# Substitutions in a minibinder against a Rieske domain-containing protein

The target is a Rieske domain-containing protein from Anguilla anguilla.

Target sequence: MSAEDKAEAPSSASPPPSSYFIGKKDEIIEAGRVTKLVNNREVLVLHHDGVFHAMDMRCYHSGGILFYGDIEEFNGRLCIVCPWHKYKITLAEGEGLYQSVDPKEKPPKPRWRSKGVKQRIHRAIEVDDDIFVEFNDTPGPIESDVYQTESFRARARAKLEKPPVNTTKK

Starting binder sequence: SLREDIIELMEEADTTYNVIKNGSEYVKELIKLFKSKYDTIMSMIDDLEEEDEEEDIKFAKKARKKMRRRNVVVLIILYILVFLQ

Computed backbone of the complex, before any changes:
Amino acid sequence: MSAEDKAEAPSSASPPPSSYFIGKKDEIIEAGRVTKLVNNREVLVLHHDGVFHAMDMRCYHSGGILFYGDIEEFNGRLCIVCPWHKYKITLAEGEGLYQSVDPKEKPPKPRWRSKGVKQRIHRAIEVDDDIFVEFNDTPGPIESDVYQTESFRARARAKLEKPPVNTTKK
Amino acid sequence: SLREDIIELMEEADTTYNVIKNGSEYVKELIKLFKSKYDTIMSMIDDLEEEDEEEDIKFAKKARKKMRRRNVVVLIILYILVFLQ
């Protein structure tokens, strides 16, 4: 591995043709995460414990801003927790994790369950000092897809720009 | 829809609540589970009220009242558990 300038693309390596540039590796590691609109899709890219993860930025449940979500482990699975309603999404699969109890089970014990894949997970690709995203094109619908329209983003932007009316309400 | 999601989560919370009331060796874990669902439900109810639709506000007020009553019962049970056990 040569000591060439890490800020530039390698002369012999290139990202897949269907991937999109997100940012510099070291900048994303320092910030922890980044969000970017690429090819009409709002993507969250985050770094955790040496691993880059990419996913739809808006939570499958109600379009919550996963960029502000905490990374936590539940039932041995690493998740991002949506700050709006605390929905837990596995980083590797995009599964919605939750707990429930079956009252017919004896004893009725809380158990971790999955709603299945609800959030579209994309592939983060490191090429030298650059991070790219290759979109997951698994046929849909996957629930997070509904928030990947310009009309949704326009509504979300308009909502954020309005002054709060009364933020002390509980 | 957000209303449908609230209804579904309230049904899950009611199931947990009823198991707590009937007694369980997992009651402490079940109380934590109920509290988690309660907090999420109340947050979703707050969001629904901001939609400013008359039917949503009516539903939200009813749902909030029901959940607050359930929460009071769960807190009483927790107090008894801590005091007795």

All structures and binding outcomes described here are computed predictions, not measurements.

## 1. D5T+T16K+S43Q

D5T+T16K+S43Q is far inferior by the score to the starting design, which remains the reference. In that design, binder D5 hydrogen-bonds to target H61, while T16 grazes target V101 and S43 grazes target W84 and H85. The variant cannot be placed reliably on the target, so its contacts and the role of each substitution are unknown.

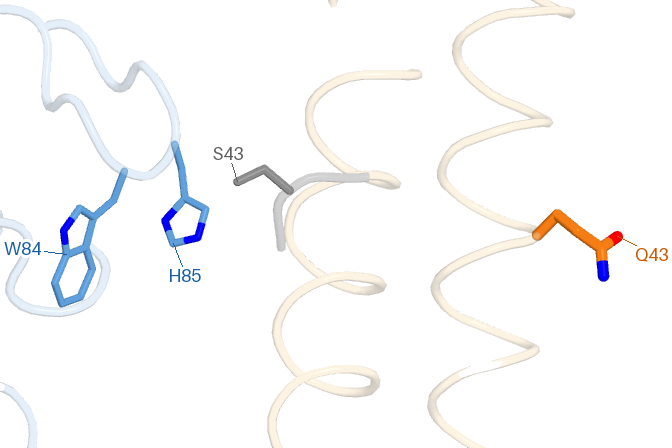
S43Q overlaid on the earlier pose near target W84 and H85, with the old side chain gray, the new one orange and target residues blue. The close-ups each come from a single predicted structure, whose polar contacts are dashed; only those that persist from model to model count as bonds in the text.

## 2. S24V+Y26D+M44Q

S24V+Y26D+M44Q is predicted to destabilize the complex and is dropped. The binder's loop residue Y26 lies against target P107, K109 and P110, whereas aspartate makes no lasting contact. Losing that ring may outweigh the gains: V24 packs against target P108, and Q44 adds a hydrogen bond to target Y87.

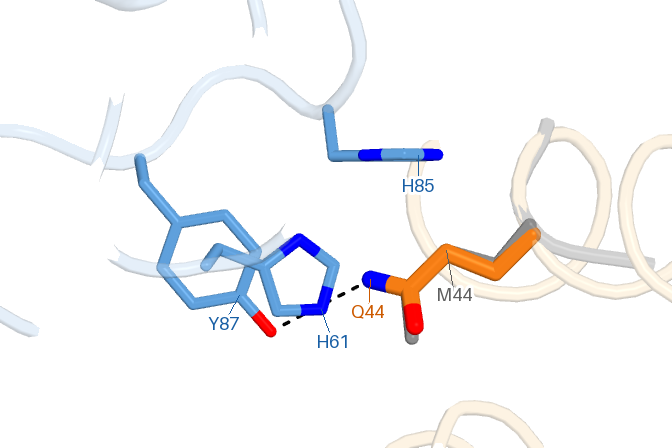
M44Q with target H61, H85 and Y87.

## 3. E12Q

E12Q is superior by the score and becomes the reference. Both side chains at this helix 1 position only brush target Y98 and Q99, so local contacts do not explain the gain. Removing a negative charge may help, as may a new salt bridge elsewhere, between binder E51 and target K159.

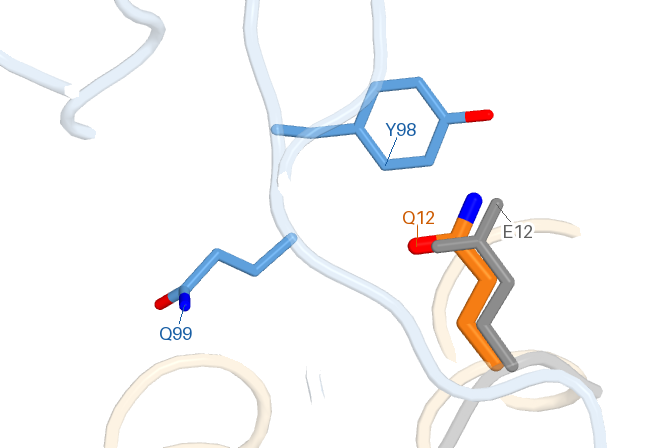
E12Q with target Y98 and Q99.

## 4. L2V+E51D

L2V+E51D is predicted to destabilize the complex greatly, and the reference stands. Both side chains get shorter: V2 loses leucine's light contact with target H61 and S62, and D51 loses the salt bridge to target K159. Binder E29 also leaves target P110. Reduced reach at either substituted position could be responsible.

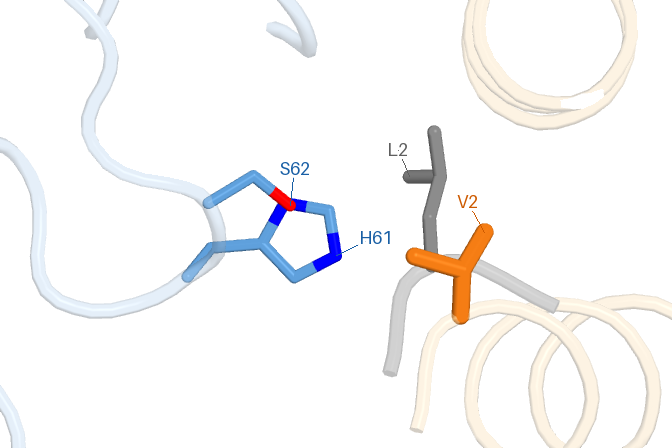
L2V with target H61 and S62.

## 5. D52W

D52W is about level with the reference by the score and is not kept. Neither side chain at this loop position holds a contact with the target, so the large ring adds no steady packing. Binder E29 loses contact with target P110 at no evident cost.

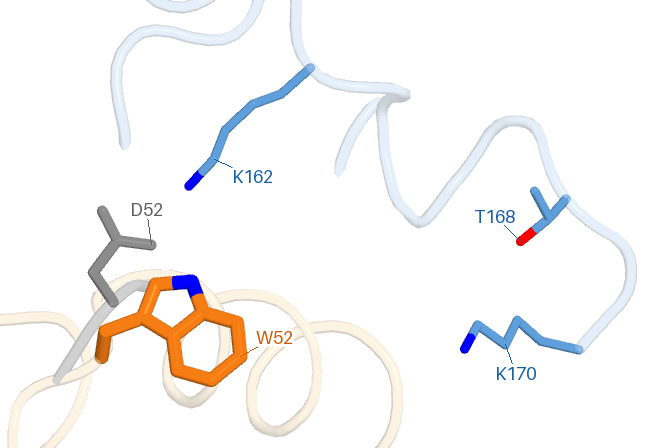
D52W with target K162, T168 and K170.

## 6. D5E

D5E is inferior by the score and is discarded. Both acids hydrogen-bond from helix 1 to target H61, so the contacts do not explain the difference. Glutamate's extra methylene may make the same bond harder to hold in a favorable geometry.

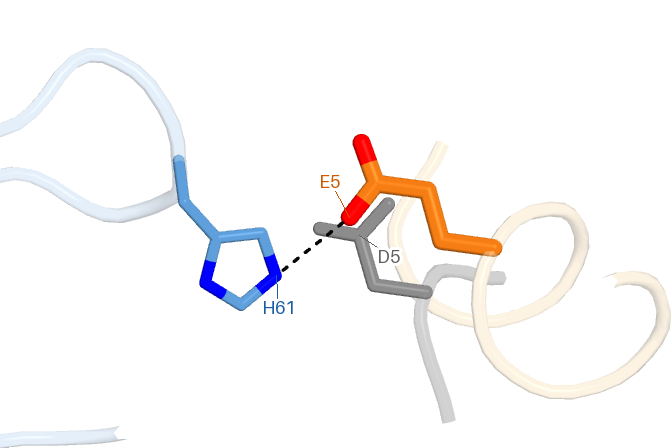
D5E with target H61.

## 7. D39E+T40S

D39E+T40S is predicted to stabilize the complex, and both helix 2 substitutions join the reference. S40 keeps threonine's hydrogen bond to the backbone of target H85 but no longer packs against that residue, suggesting that the hydroxyl matters more than the methyl. Position 39 has no persistent contact before or after, and neither substitution can be credited alone.

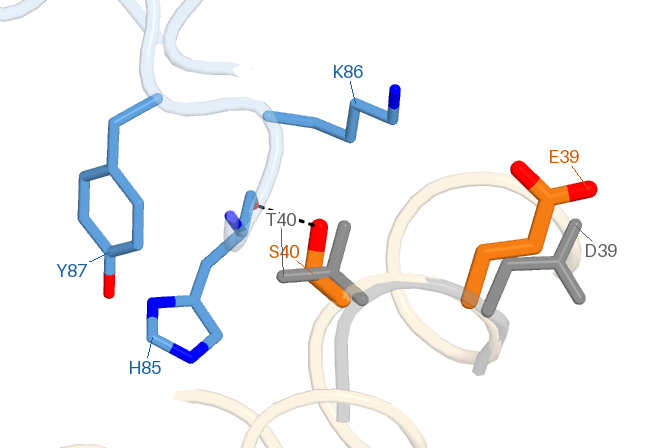
T40S and D39E with target H85, K86 and Y87.

## 8. E50F

By the score, E50F is far inferior, and it is rejected. Binder E50, in helix 2, has no regular target partner, yet the variant has no dependable binding pose. The contacts do not explain why exchanging this charge for an aromatic ring costs so much.

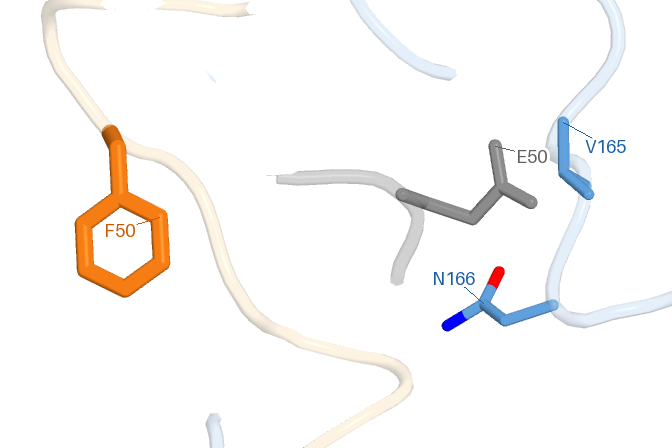
E50F overlaid on the earlier pose, with target V165 and N166.

## 9. L2R+L30F

L2R+L30F is predicted to destabilize the complex severely and is not adopted. F30 keeps leucine's contacts with target V101 and P110 and adds P108 and K109, while R2 loses touch with target H61 and S62. Packing also disappears between binder D5 and target H61, and between binder L33 and target S100. The bulkier ring may shift the helices, or position 2 may need leucine.

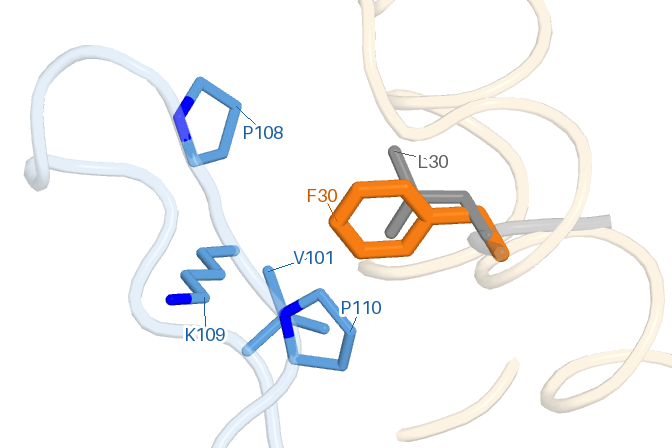
L30F with target V101, P108, K109 and P110.

## 10. T15I+V19L+D46Q

T15I+V19L+D46Q is superior by the score, and all three substitutions carry forward. In helix 1, I15 keeps target P103 but gives up V101, while the longer L19 reaches target V101 as well as P108. Position 46 stays without a lasting contact.

Elsewhere, binder Q12 now packs against target S100 and hydrogen-bonds to the V101 backbone, and binder L33 gains target V101, although binder D5 stops packing against target H61. A closer nonpolar fit around the target's valine and prolines is a plausible cause, but no substitution is isolated.

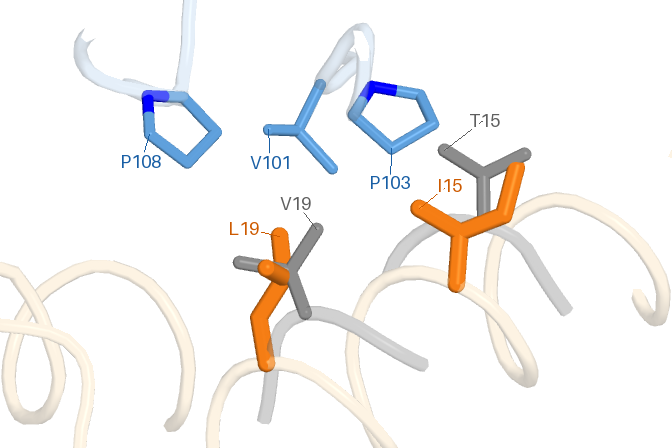
V19L and T15I with target V101, P103 and P108.

## 11. K37Q+N71R

K37Q+N71R leaves predicted stability about unchanged, so the reference stays. Q37 loses lysine's hydrogen bond to the backbone of target Q99, and position 71 in helix 3 stays off the interface. Binder Q12 loses its contacts with target S100 and V101, and binder Y26 replaces L19 against target P108. The two lost hydrogen bonds appear dispensable here.

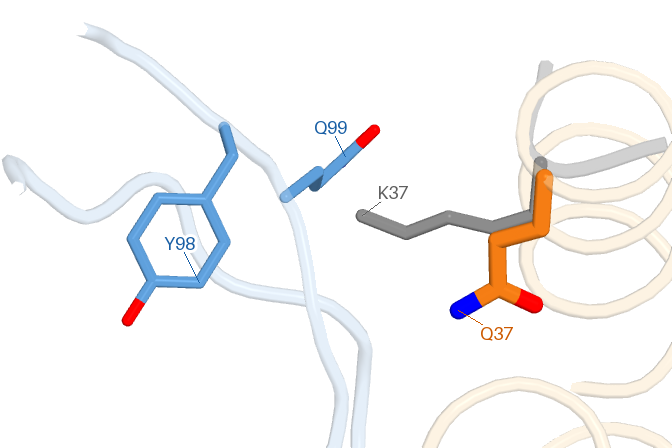
K37Q with target Y98 and Q99.

## 12. T16I+Y38F+R69I

T16I+Y38F+R69I is far inferior by the score and is set aside. Of the original residues, only T16 meets the target, lightly, at V101. Each substitution removes a polar group, but the variant has no trustworthy pose to show which loss matters.

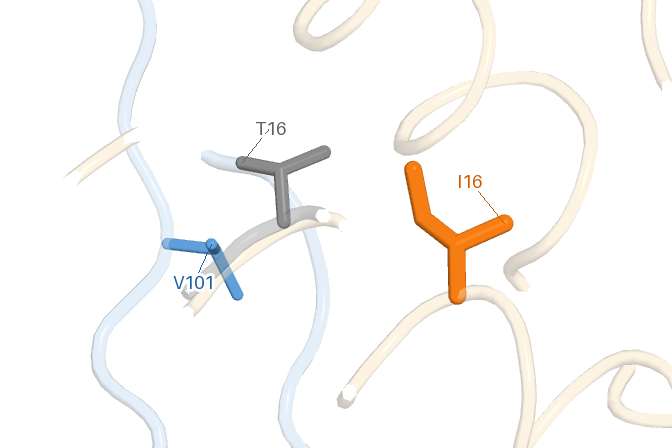
T16I overlaid on the earlier pose, with target V101.

## 13. T16I+S43M+I77N

T16I+S43M+I77N is predicted to destabilize the complex greatly and is dropped. In the reference, T16 skims target V101, S43 rests against target H85, and I77 has no stable target contact. The variant's placement is uncertain, as with both earlier T16 replacements. This suggests little room at position 16, though a polar residue at 77 could also disturb helix 3.

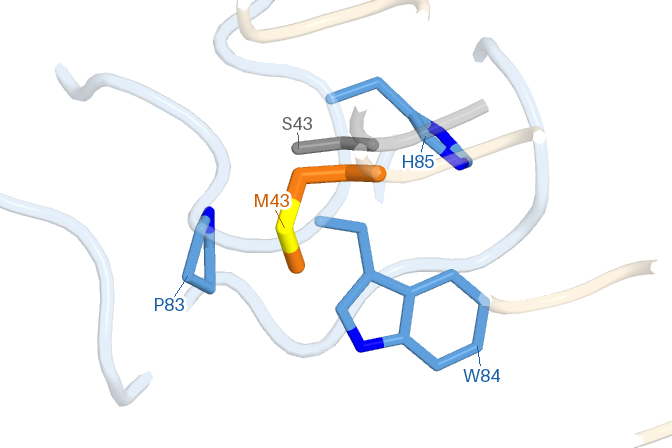
S43M overlaid on the earlier pose, with target P83, W84 and H85.

## 14. I6V+S43M

I6V+S43M roughly ties the reference by the score and is not retained. M43 extends the packing from target H85 to W84 and K86, but binder Q12 loses its hold on target S100 and V101. Position 6 engages the target in neither form. Since methionine is tolerated here, T16I or I77N is the likelier problem in variant 13.

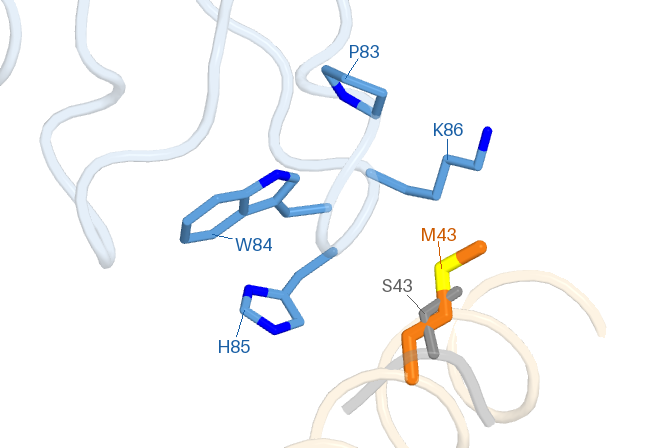
S43M with target P83, W84, H85 and K86.

## 15. L2I+S36L+I57V

L2I+S36L+I57V is far inferior by the score, leaving the reference in place. I2 still brushes target H85 but loses H61 and S62. Position 36 trades a faint contact with target K88 for packing against W112, and position 57 remains off the interface. This repeats the large drop seen with other L2 replacements, though none occurs alone.

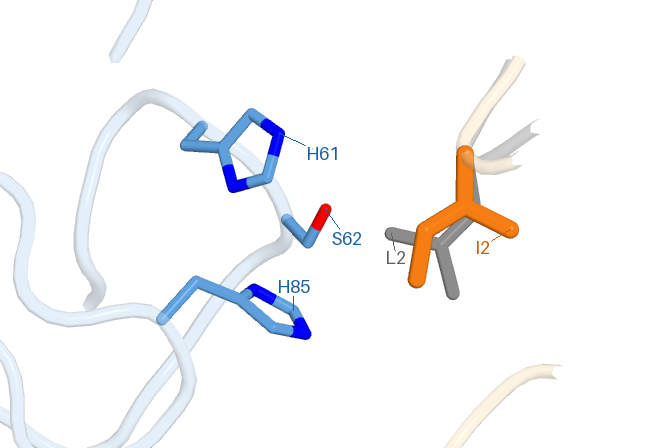
L2I with target H61, S62 and H85.

## 16. N18E+Q85N

N18E+Q85N makes little difference to predicted stability and is not carried forward. Neither binder position, one in helix 1 and one at the C terminus, has a sustained target contact before or after, which fits a neutral exchange of polar side chains.

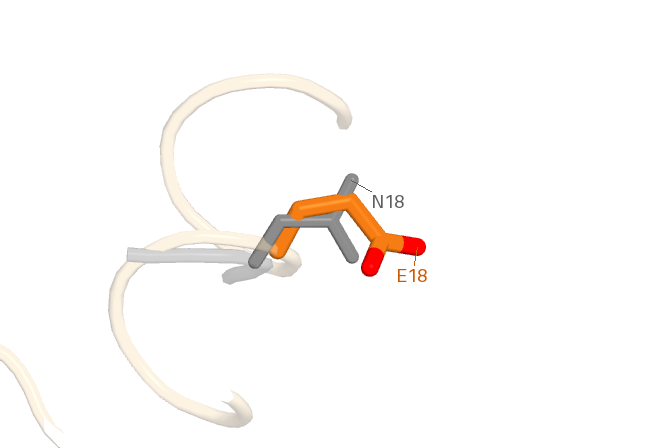
N18E, with no target residue close enough to draw.

## 17. L30R+I57A

L30R+I57A is predicted to destabilize the complex sharply and is rejected. Binder L30 sits against target V101 and P110, a nonpolar patch likely to suit a charged arginine poorly. I57 lies off the interface, but shrinking it could loosen the binder's fold. With no reliable pose for the variant, both explanations remain inferences.

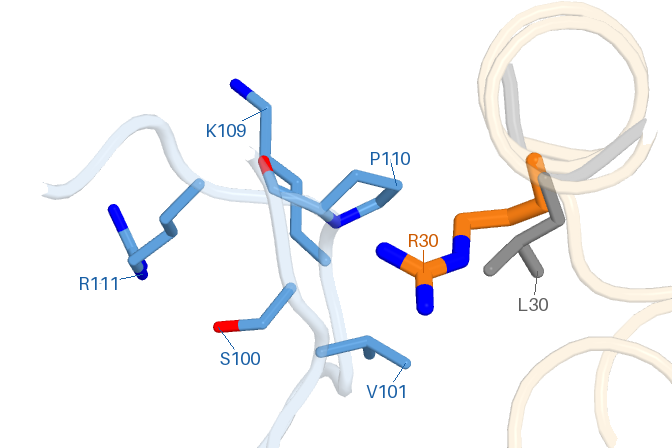
L30R overlaid on the earlier pose, with target S100, V101, K109, P110 and R111.

## The resulting design

The best design is variant 10, which carries E12Q+T15I+V19L+D39E+T40S+D46Q. It is far superior to the start by the score, and its interface is predicted with confidence. In its final model, binder E39 forms a salt bridge with target K86, a contact not seen steadily in variant 7.

Final sequence: SLREDIIELMEQADITYNLIKNGSEYVKELIKLFKSKYESIMSMIQDLEEEDEEEDIKFAKKARKKMRRRNVVVLIILYILVFLQ

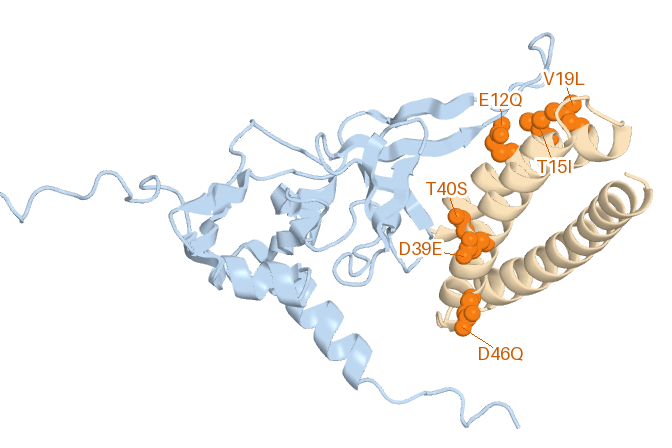
The final complex, with the target pale blue, the binder pale orange and side chains that differ from the start as orange spheres.

## What this target wants from a binder

The predictions favor nonpolar cover for the target loop bearing V101, P103, P108 and P110. Binder I15, L19, L30 and L33 supply it, with the ring of Y26 against target P107 and K109.

Around target H61 and H85, they favor short hydrogen-bonding side chains, namely binder D5, S40 and D47, with packing from S43 and M44. Glutamine is preferred to glutamate at binder position 12, although its hydrogen bond to the target backbone, like that of K37, appears expendable.

The predictions argue directly against lengthening binder D5 to glutamate or putting phenylalanine at position 50. Less certainly, because these changes come only in combinations, they disfavor replacing L2 or T16, removing the Y26 ring, and adding bulk or charge at L30. Extra contacts, such as those of F30 or M43, do not by themselves ensure a better predicted complex.